Reading the interface between a minibinder and RsmD

The starting design is a 67-residue minibinder with two helices joined by a loop. It sits mostly against surface loops of its target, the bacterial 16S rRNA (guanine(966)-N(2))-methyltransferase RsmD.

The target sequence is: MRIIGGRAGGRRLAAPPGRGTRPTQERVREALFNILAPRLPGARVADLYAGTGALGLEAWSRGAASVWLVEPDRRARQVLRRNLAALGPDQPPATVWEGTAESALRRWLAAGERFDLVLADPPWQLGLSAAVRGELHRVLAPGGLVVLERPAGGDFGQLAGLELERVRRYGGTELVFYVPARGERGQEG

The starting binder is: SERDREEFNREFERAERALYRDFMRRKGLKRPAEATLADHAEFVREYYGMRHRMLDEFEERQRRKRQ

Both binder helices meet target Pro17, the second also engages target Asp73 and Arg75, and residues nearer the connecting loop rest against target Gln125 and Leu126. Each variant is compared with the parent sequence, meaning the best design so far. All structures and changes in binding here are predictions, not measurements.

Binder His52 hydrogen-bonds to target Asp73 and lies against Arg75. Does His52Arg compromise binding? Yes, predicted binding weakens. The variant cannot be placed reliably on the target, but a long, positive side chain plausibly sits badly beside target Arg75.

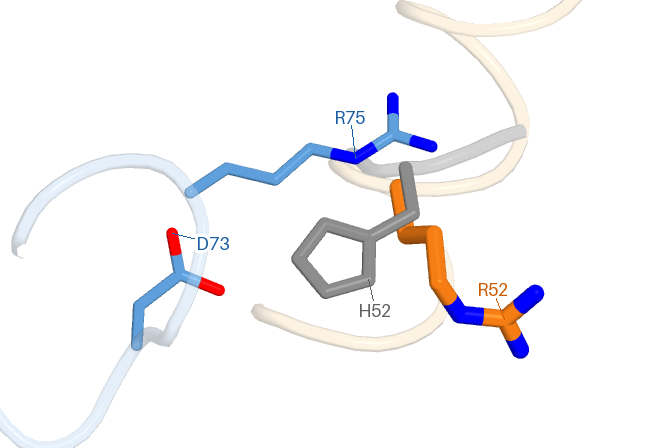
His52Arg is shown with target Asp73 and Arg75, the old side chain in gray, the new in orange and target residues in blue. Only one of the repeated predictions is pictured each time, with dashes for its possible hydrogen bonds; some don't hold up in repeat predictions, and the text doesn't count them.

Binder Arg17 only grazes target Gln125. Is Arg17Asn better, worse or a tie? Far better, by prediction, and it becomes the parent sequence. Asn17 makes no lasting contact itself. Binder Pro32 and Leu37 gain contacts with target Leu126 and Ala131 respectively, while binder Val44 leaves Leu126 and binder His40 loses its hydrogen bond there. Removing a long side chain may let this region resettle, though the contacts do not explain so large a gain.

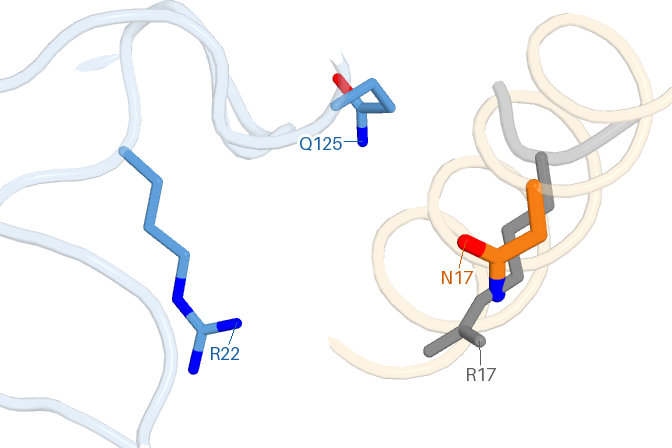
Arg17Asn is shown with target Arg22 and Gln125.

Binder Glu16 forms a salt bridge with target Arg19 and touches Gln125. Would Glu16Ala raise or lower binding? Neither; predicted binding is about the same, and the parent sequence stays. Alanine still touches Gln125, and new hydrogen bonds to that residue from binder Glu13 and Asn17 may offset the lost salt bridge.

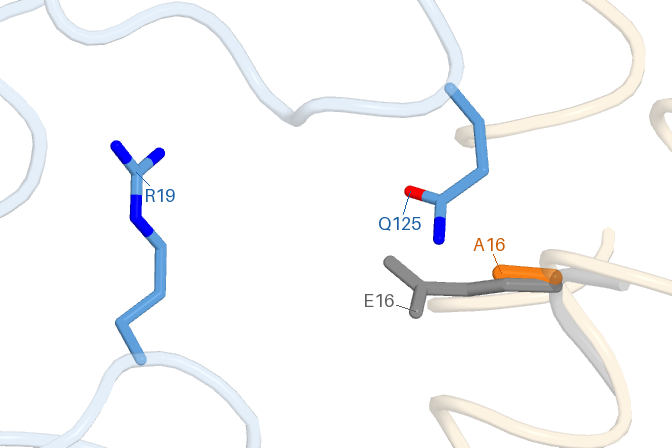
Glu16Ala is shown with target Arg19 and Gln125.

Binder Glu59 pairs its charge with target Arg75. Does Glu59Trp hurt binding? Yes, the computed loss is large. Tryptophan rests on target Pro17 instead, and this nonpolar contact apparently cannot stand in for the salt bridge.

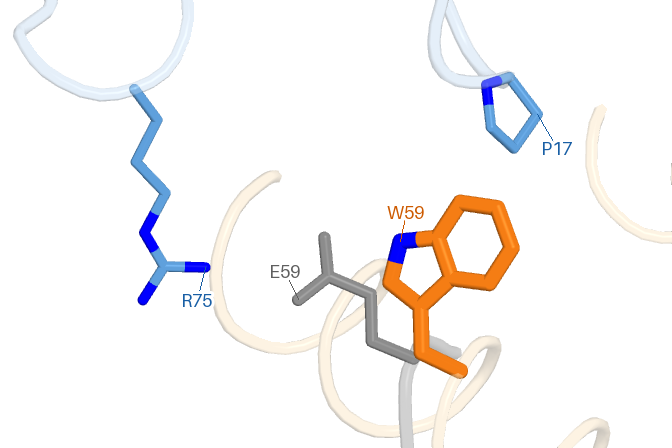
Glu59Trp is shown with target Pro17 and Arg75.

Binder Leu55 lies against target Pro16 and Pro17. Would you call Leu55Lys better, worse or a tie? Far worse in the prediction. No dependable bound arrangement emerges. Proline rings suit a nonpolar neighbor, and lysine probably brings an unwelcome charge to this patch, close to target Arg75.

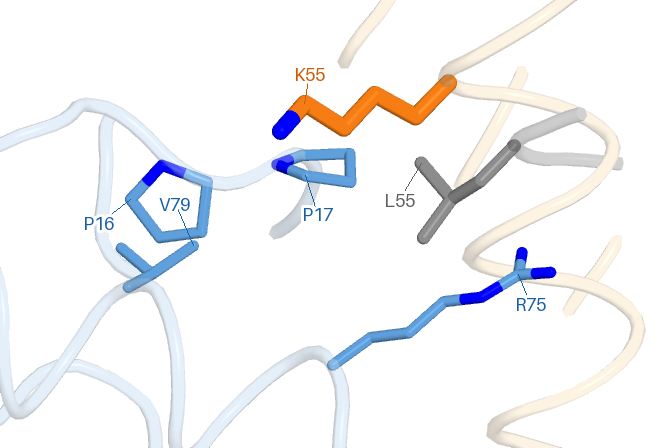
Leu55Lys is shown with target Pro16, Pro17, Arg75 and Val79.

Return to binder Glu16, the partner of target Arg19 and Gln125. Should Glu16Lys raise or lower binding? It is predicted to lower it sharply. The variant has no trustworthy placement to inspect. Since alanine is tolerated, repulsion from Arg19 is a likelier cause than the missing salt bridge: removing a charge and reversing it are different tests.

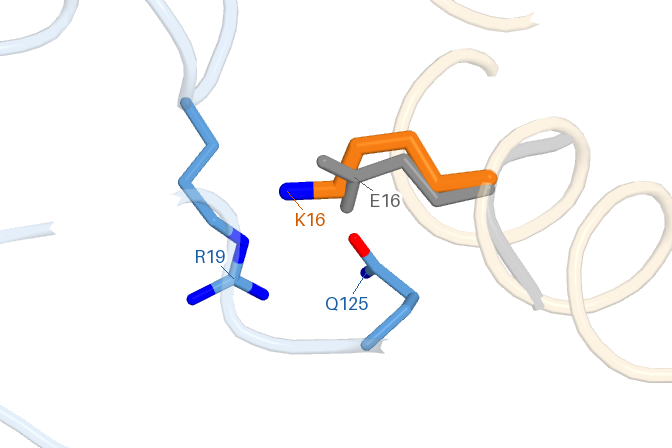
Glu16Lys is laid onto the pose of the parent sequence, with target Arg19 and Gln125.

Binder Tyr20 leans on target Gln125. Does Tyr20Leu compromise binding? It doesn't; it strengthens predicted binding and joins Arg17Asn in the parent sequence. Leucine keeps the contact, and binder Asn17 now hydrogen-bonds to Gln125. Around target Leu126, binder Val44 returns, Pro32 withdraws and His40 regains its hydrogen bond. Shedding the bulky ring may give these neighbors room to adjust.

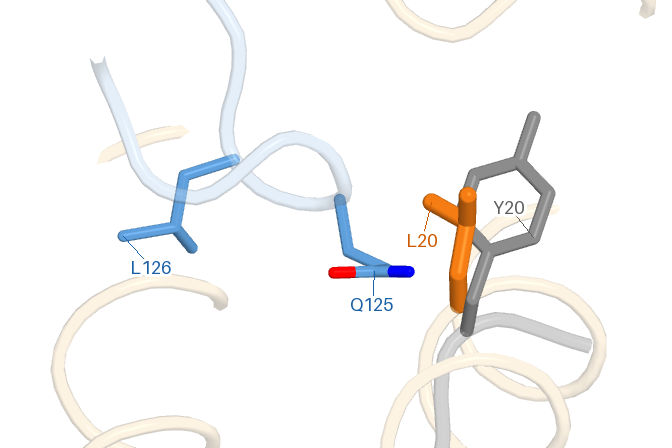
Tyr20Leu is shown with target Gln125 and Leu126.

Binder His40 hydrogen-bonds to the backbone of target Leu126 and touches Ser129. Is His40Arg better, worse or a tie? It is computed to be far worse. Arginine keeps those contacts and also bonds to the backbone of target Gly127, but binder Arg31, Ala33 and Leu37 lose target Asp155, Arg133 and Ala131 respectively. The longer side chain may gain locally while displacing the binder's loop.

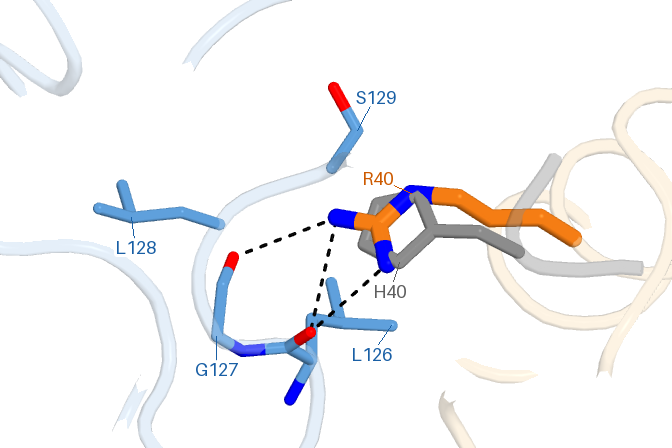
His40Arg is shown with target Leu126, Gly127, Leu128 and Ser129.

Binder Asn17 now has a hydrogen bond to target Gln125. Would Asn17Leu raise or lower binding? Lower it greatly, the prediction says. Leucine hardly reaches Gln125, and although similar in size, it lacks the polar amide that this spot seems to prefer.

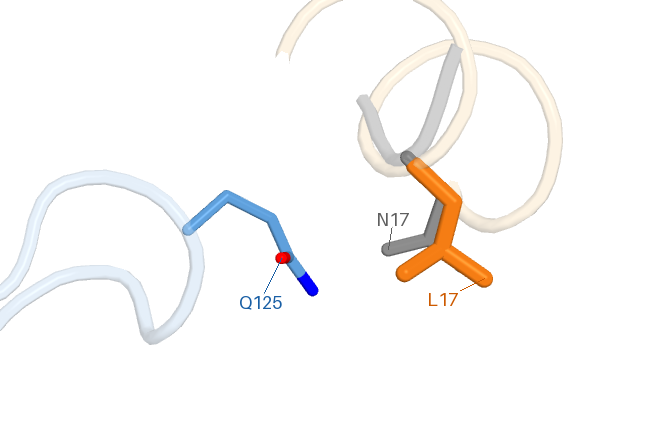
Asn17Leu is shown with target Gln125.

Binder Phe43 rests against target Leu126. Does Phe43Tyr compromise binding? Yes, modelled binding falls. Tyrosine keeps Leu126 and adds target Gln125, while binder Arg31 loses its salt bridge with target Asp155. The added hydroxyl may fit poorly at a nonpolar contact and shift the binder.

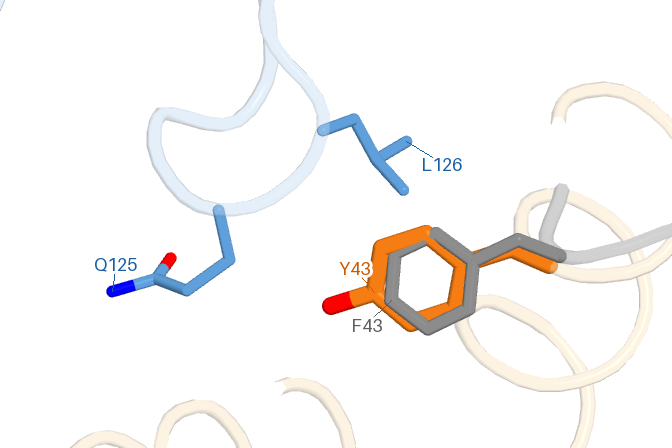
Phe43Tyr is shown with target Gln125 and Leu126.

Binder Leu20 touches target Gln125. How would you tag Leu20Lys: better, worse or tie? A predicted tie, so leucine stays. Lysine also touches Gln125, and binder Phe23 and Met24 reach target Leu126 as binder Val44 leaves it. Lysine's hydrocarbon stem can probably do leucine's job, which suggests that an aliphatic chain suits this position better than tyrosine's ring.

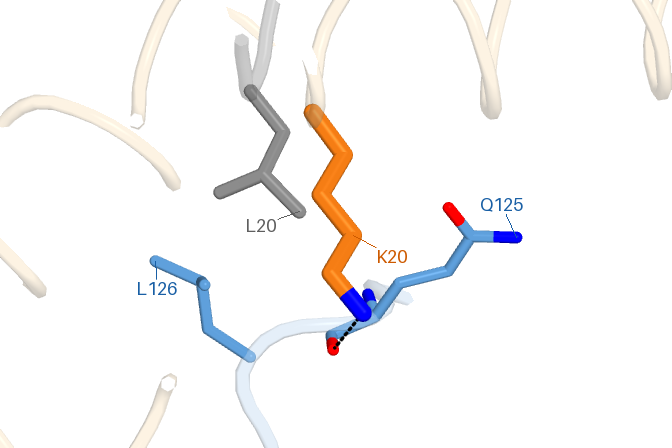
Leu20Lys is shown with target Gln125 and Leu126.

Consider binder His40 again, held against target Leu126 and Ser129. Would His40Glu be expected to raise or lower binding? Lower it, most likely by a lot. Glutamate keeps only Ser129, and the binder again loses its links to target Ala131, Arg133 and Asp155. A charged carboxylate cannot donate a hydrogen bond, but since arginine also fares badly, histidine's shape probably matters too.

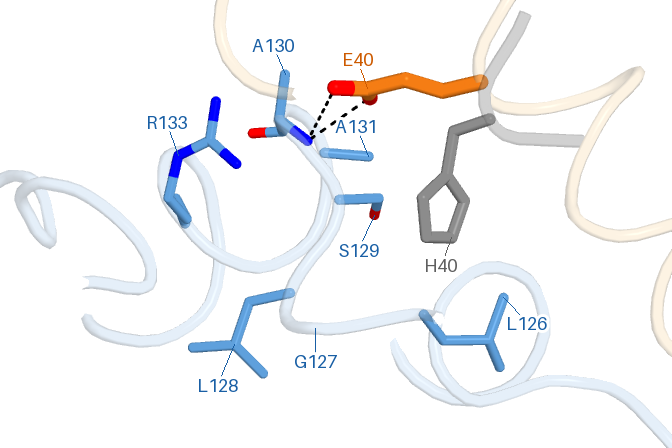
His40Glu is shown with target Leu126 through Ala131 and Arg133.

Binder Val44 sits against target Leu126. Does Val44Tyr hurt binding? Yes, predicted binding is weaker. Tyrosine hydrogen-bonds to the target backbone at Pro123, Leu126 and Gly127, yet binder Asn17, Ala33 and His40 lose hydrogen bonds of their own. The large ring seems to win its contacts at its neighbors' expense.

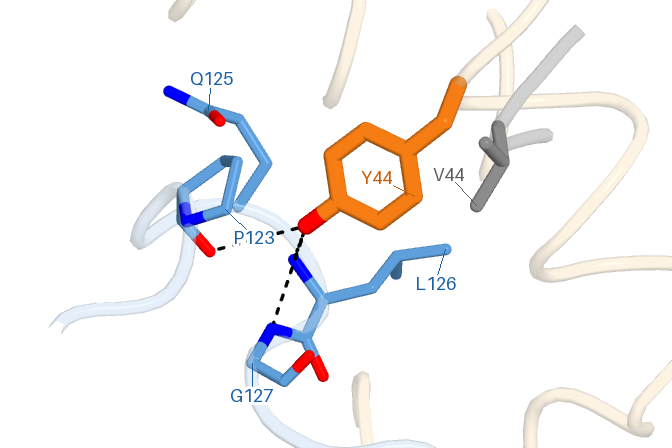
Val44Tyr is shown with target Pro123, Gln125, Leu126 and Gly127.

In the current parent sequence, binder Glu16 simply rests on target Gln125. Is Glu16Asn better, worse or a tie? Far worse, as computed. Asparagine still touches Gln125, so the contacts offer no explanation. Glutamate and the previously tolerated alanine both favor helices, whereas asparagine may destabilize the helix at this position.

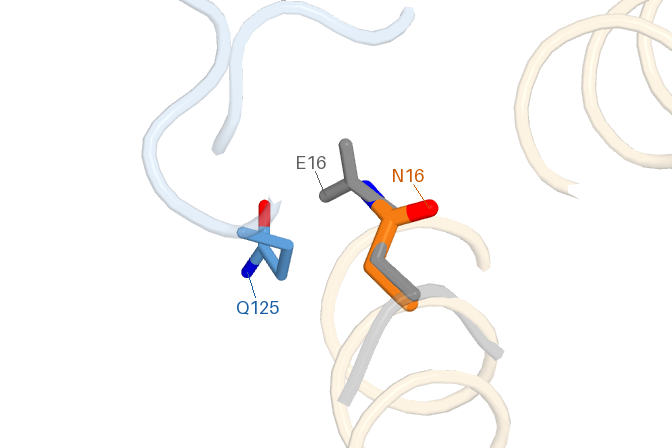
Glu16Asn is shown with target Gln125.

Asn17Gln lengthens the binder side chain that hydrogen-bonds to target Gln125. Would it raise or lower binding? A steep drop is predicted. Glutamine merely brushes Gln125 despite carrying the same amide. With arginine and leucine also inferior, the position appears to need a side chain that is both short and polar.

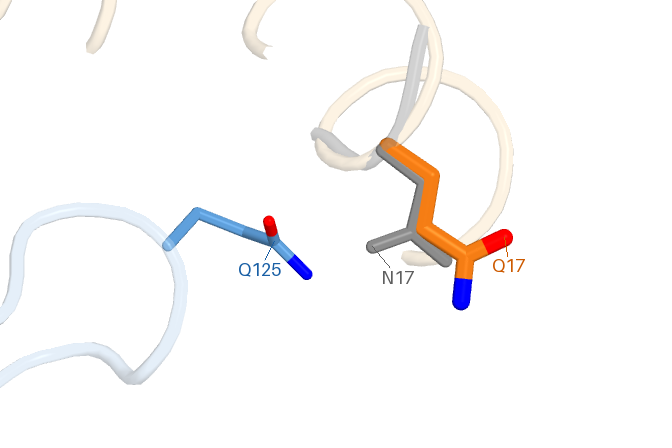
Asn17Gln is shown with target Gln125.

Ala33, in the binder's loop, hydrogen-bonds through its backbone to target Arg133. Does Ala33Pro compromise binding? No, predicted binding improves, and the replacement enters the parent sequence. Proline keeps that bond and nestles against target Asp155, Phe156 and Gly157. Target Leu126 trades contacts with binder Val44 and Tyr47 for binder Leu20, Pro32 and Ala35. The ring probably adds contact surface while stiffening the loop.

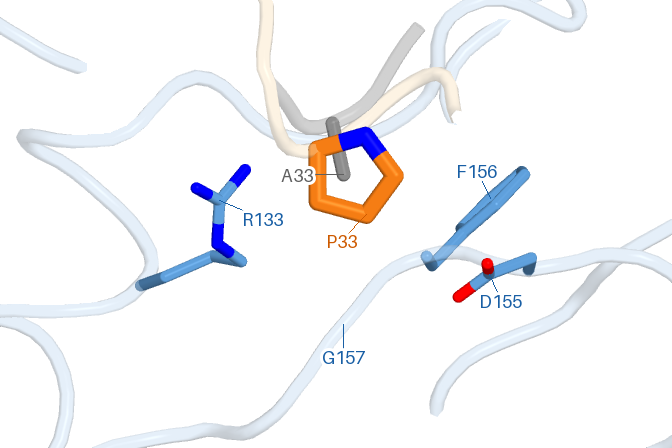
Ala33Pro is shown with target Arg133, Asp155, Phe156 and Gly157.

Binder Tyr47 lies across target Pro123 and Trp124. Is Tyr47Gln better, worse or a tie? Far worse, by prediction. Glutamine loses Trp124 and scarcely meets Pro123, suggesting that these target rings need a broad aromatic partner.

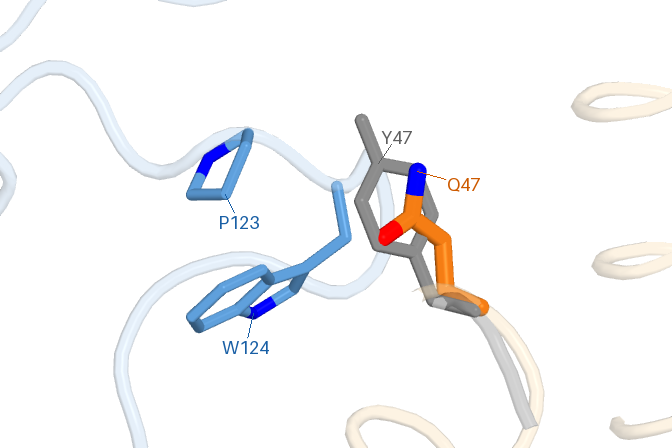
Tyr47Gln is shown with target Pro123 and Trp124.

Binder His40 now hydrogen-bonds to target Trp124 and the backbone of Gly127 and Ser129, and touches Leu126 and Leu128. Would His40Thr raise or lower binding? It is expected to lower it severely. Threonine retains only a glancing contact with Ser129 and is probably too short to fill histidine's place in this target loop.

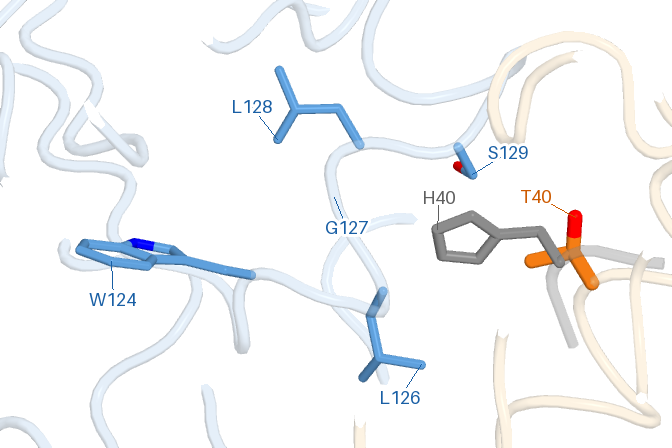
His40Thr is shown with target Trp124 and Leu126 through Ser129.

The best design overall is Arg17Asn+Tyr20Leu+Ala33Pro, predicted to bind far better than the start and with a confidently modelled interface. Its sequence is: SERDREEFNREFERAENALLRDFMRRKGLKRPPEATLADHAEFVREYYGMRHRMLDEFEERQRRKRQ

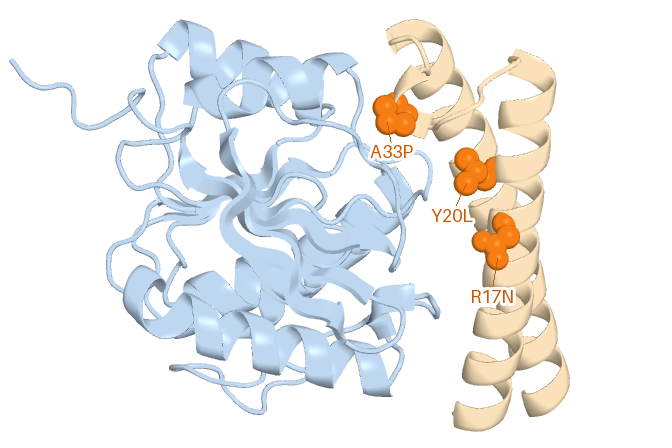
The whole final complex is shown with the target in pale blue, the binder in pale orange and the Arg17Asn+Tyr20Leu+Ala33Pro side chains as orange spheres.

The predictions favor a binder fitted closely to the target loop from Pro123 to Ser129. On the binder's second helix, that means histidine at 40, phenylalanine at 43, a compact nonpolar residue at 44 and an aromatic ring at 47. Facing target Gln125, they favor glutamate or alanine at binder position 16, asparagine at 17 and an aliphatic stretch, as in leucine or lysine, at 20. Proline at binder position 33 extends the interface to target Asp155 through Gly157. At the other end, target Pro16 and Pro17 want a nonpolar partner at binder position 55, target Asp73 suits histidine at 52, and target Arg75 wants an acid at 59.

The predictions argue against lysine or arginine where the binder approaches target arginines, as at 16, 52 and 55, and against asparagine at 16. They also disfavor larger side chains at binder positions 40, 43 and 44, where extra local contacts come with losses elsewhere in the interface.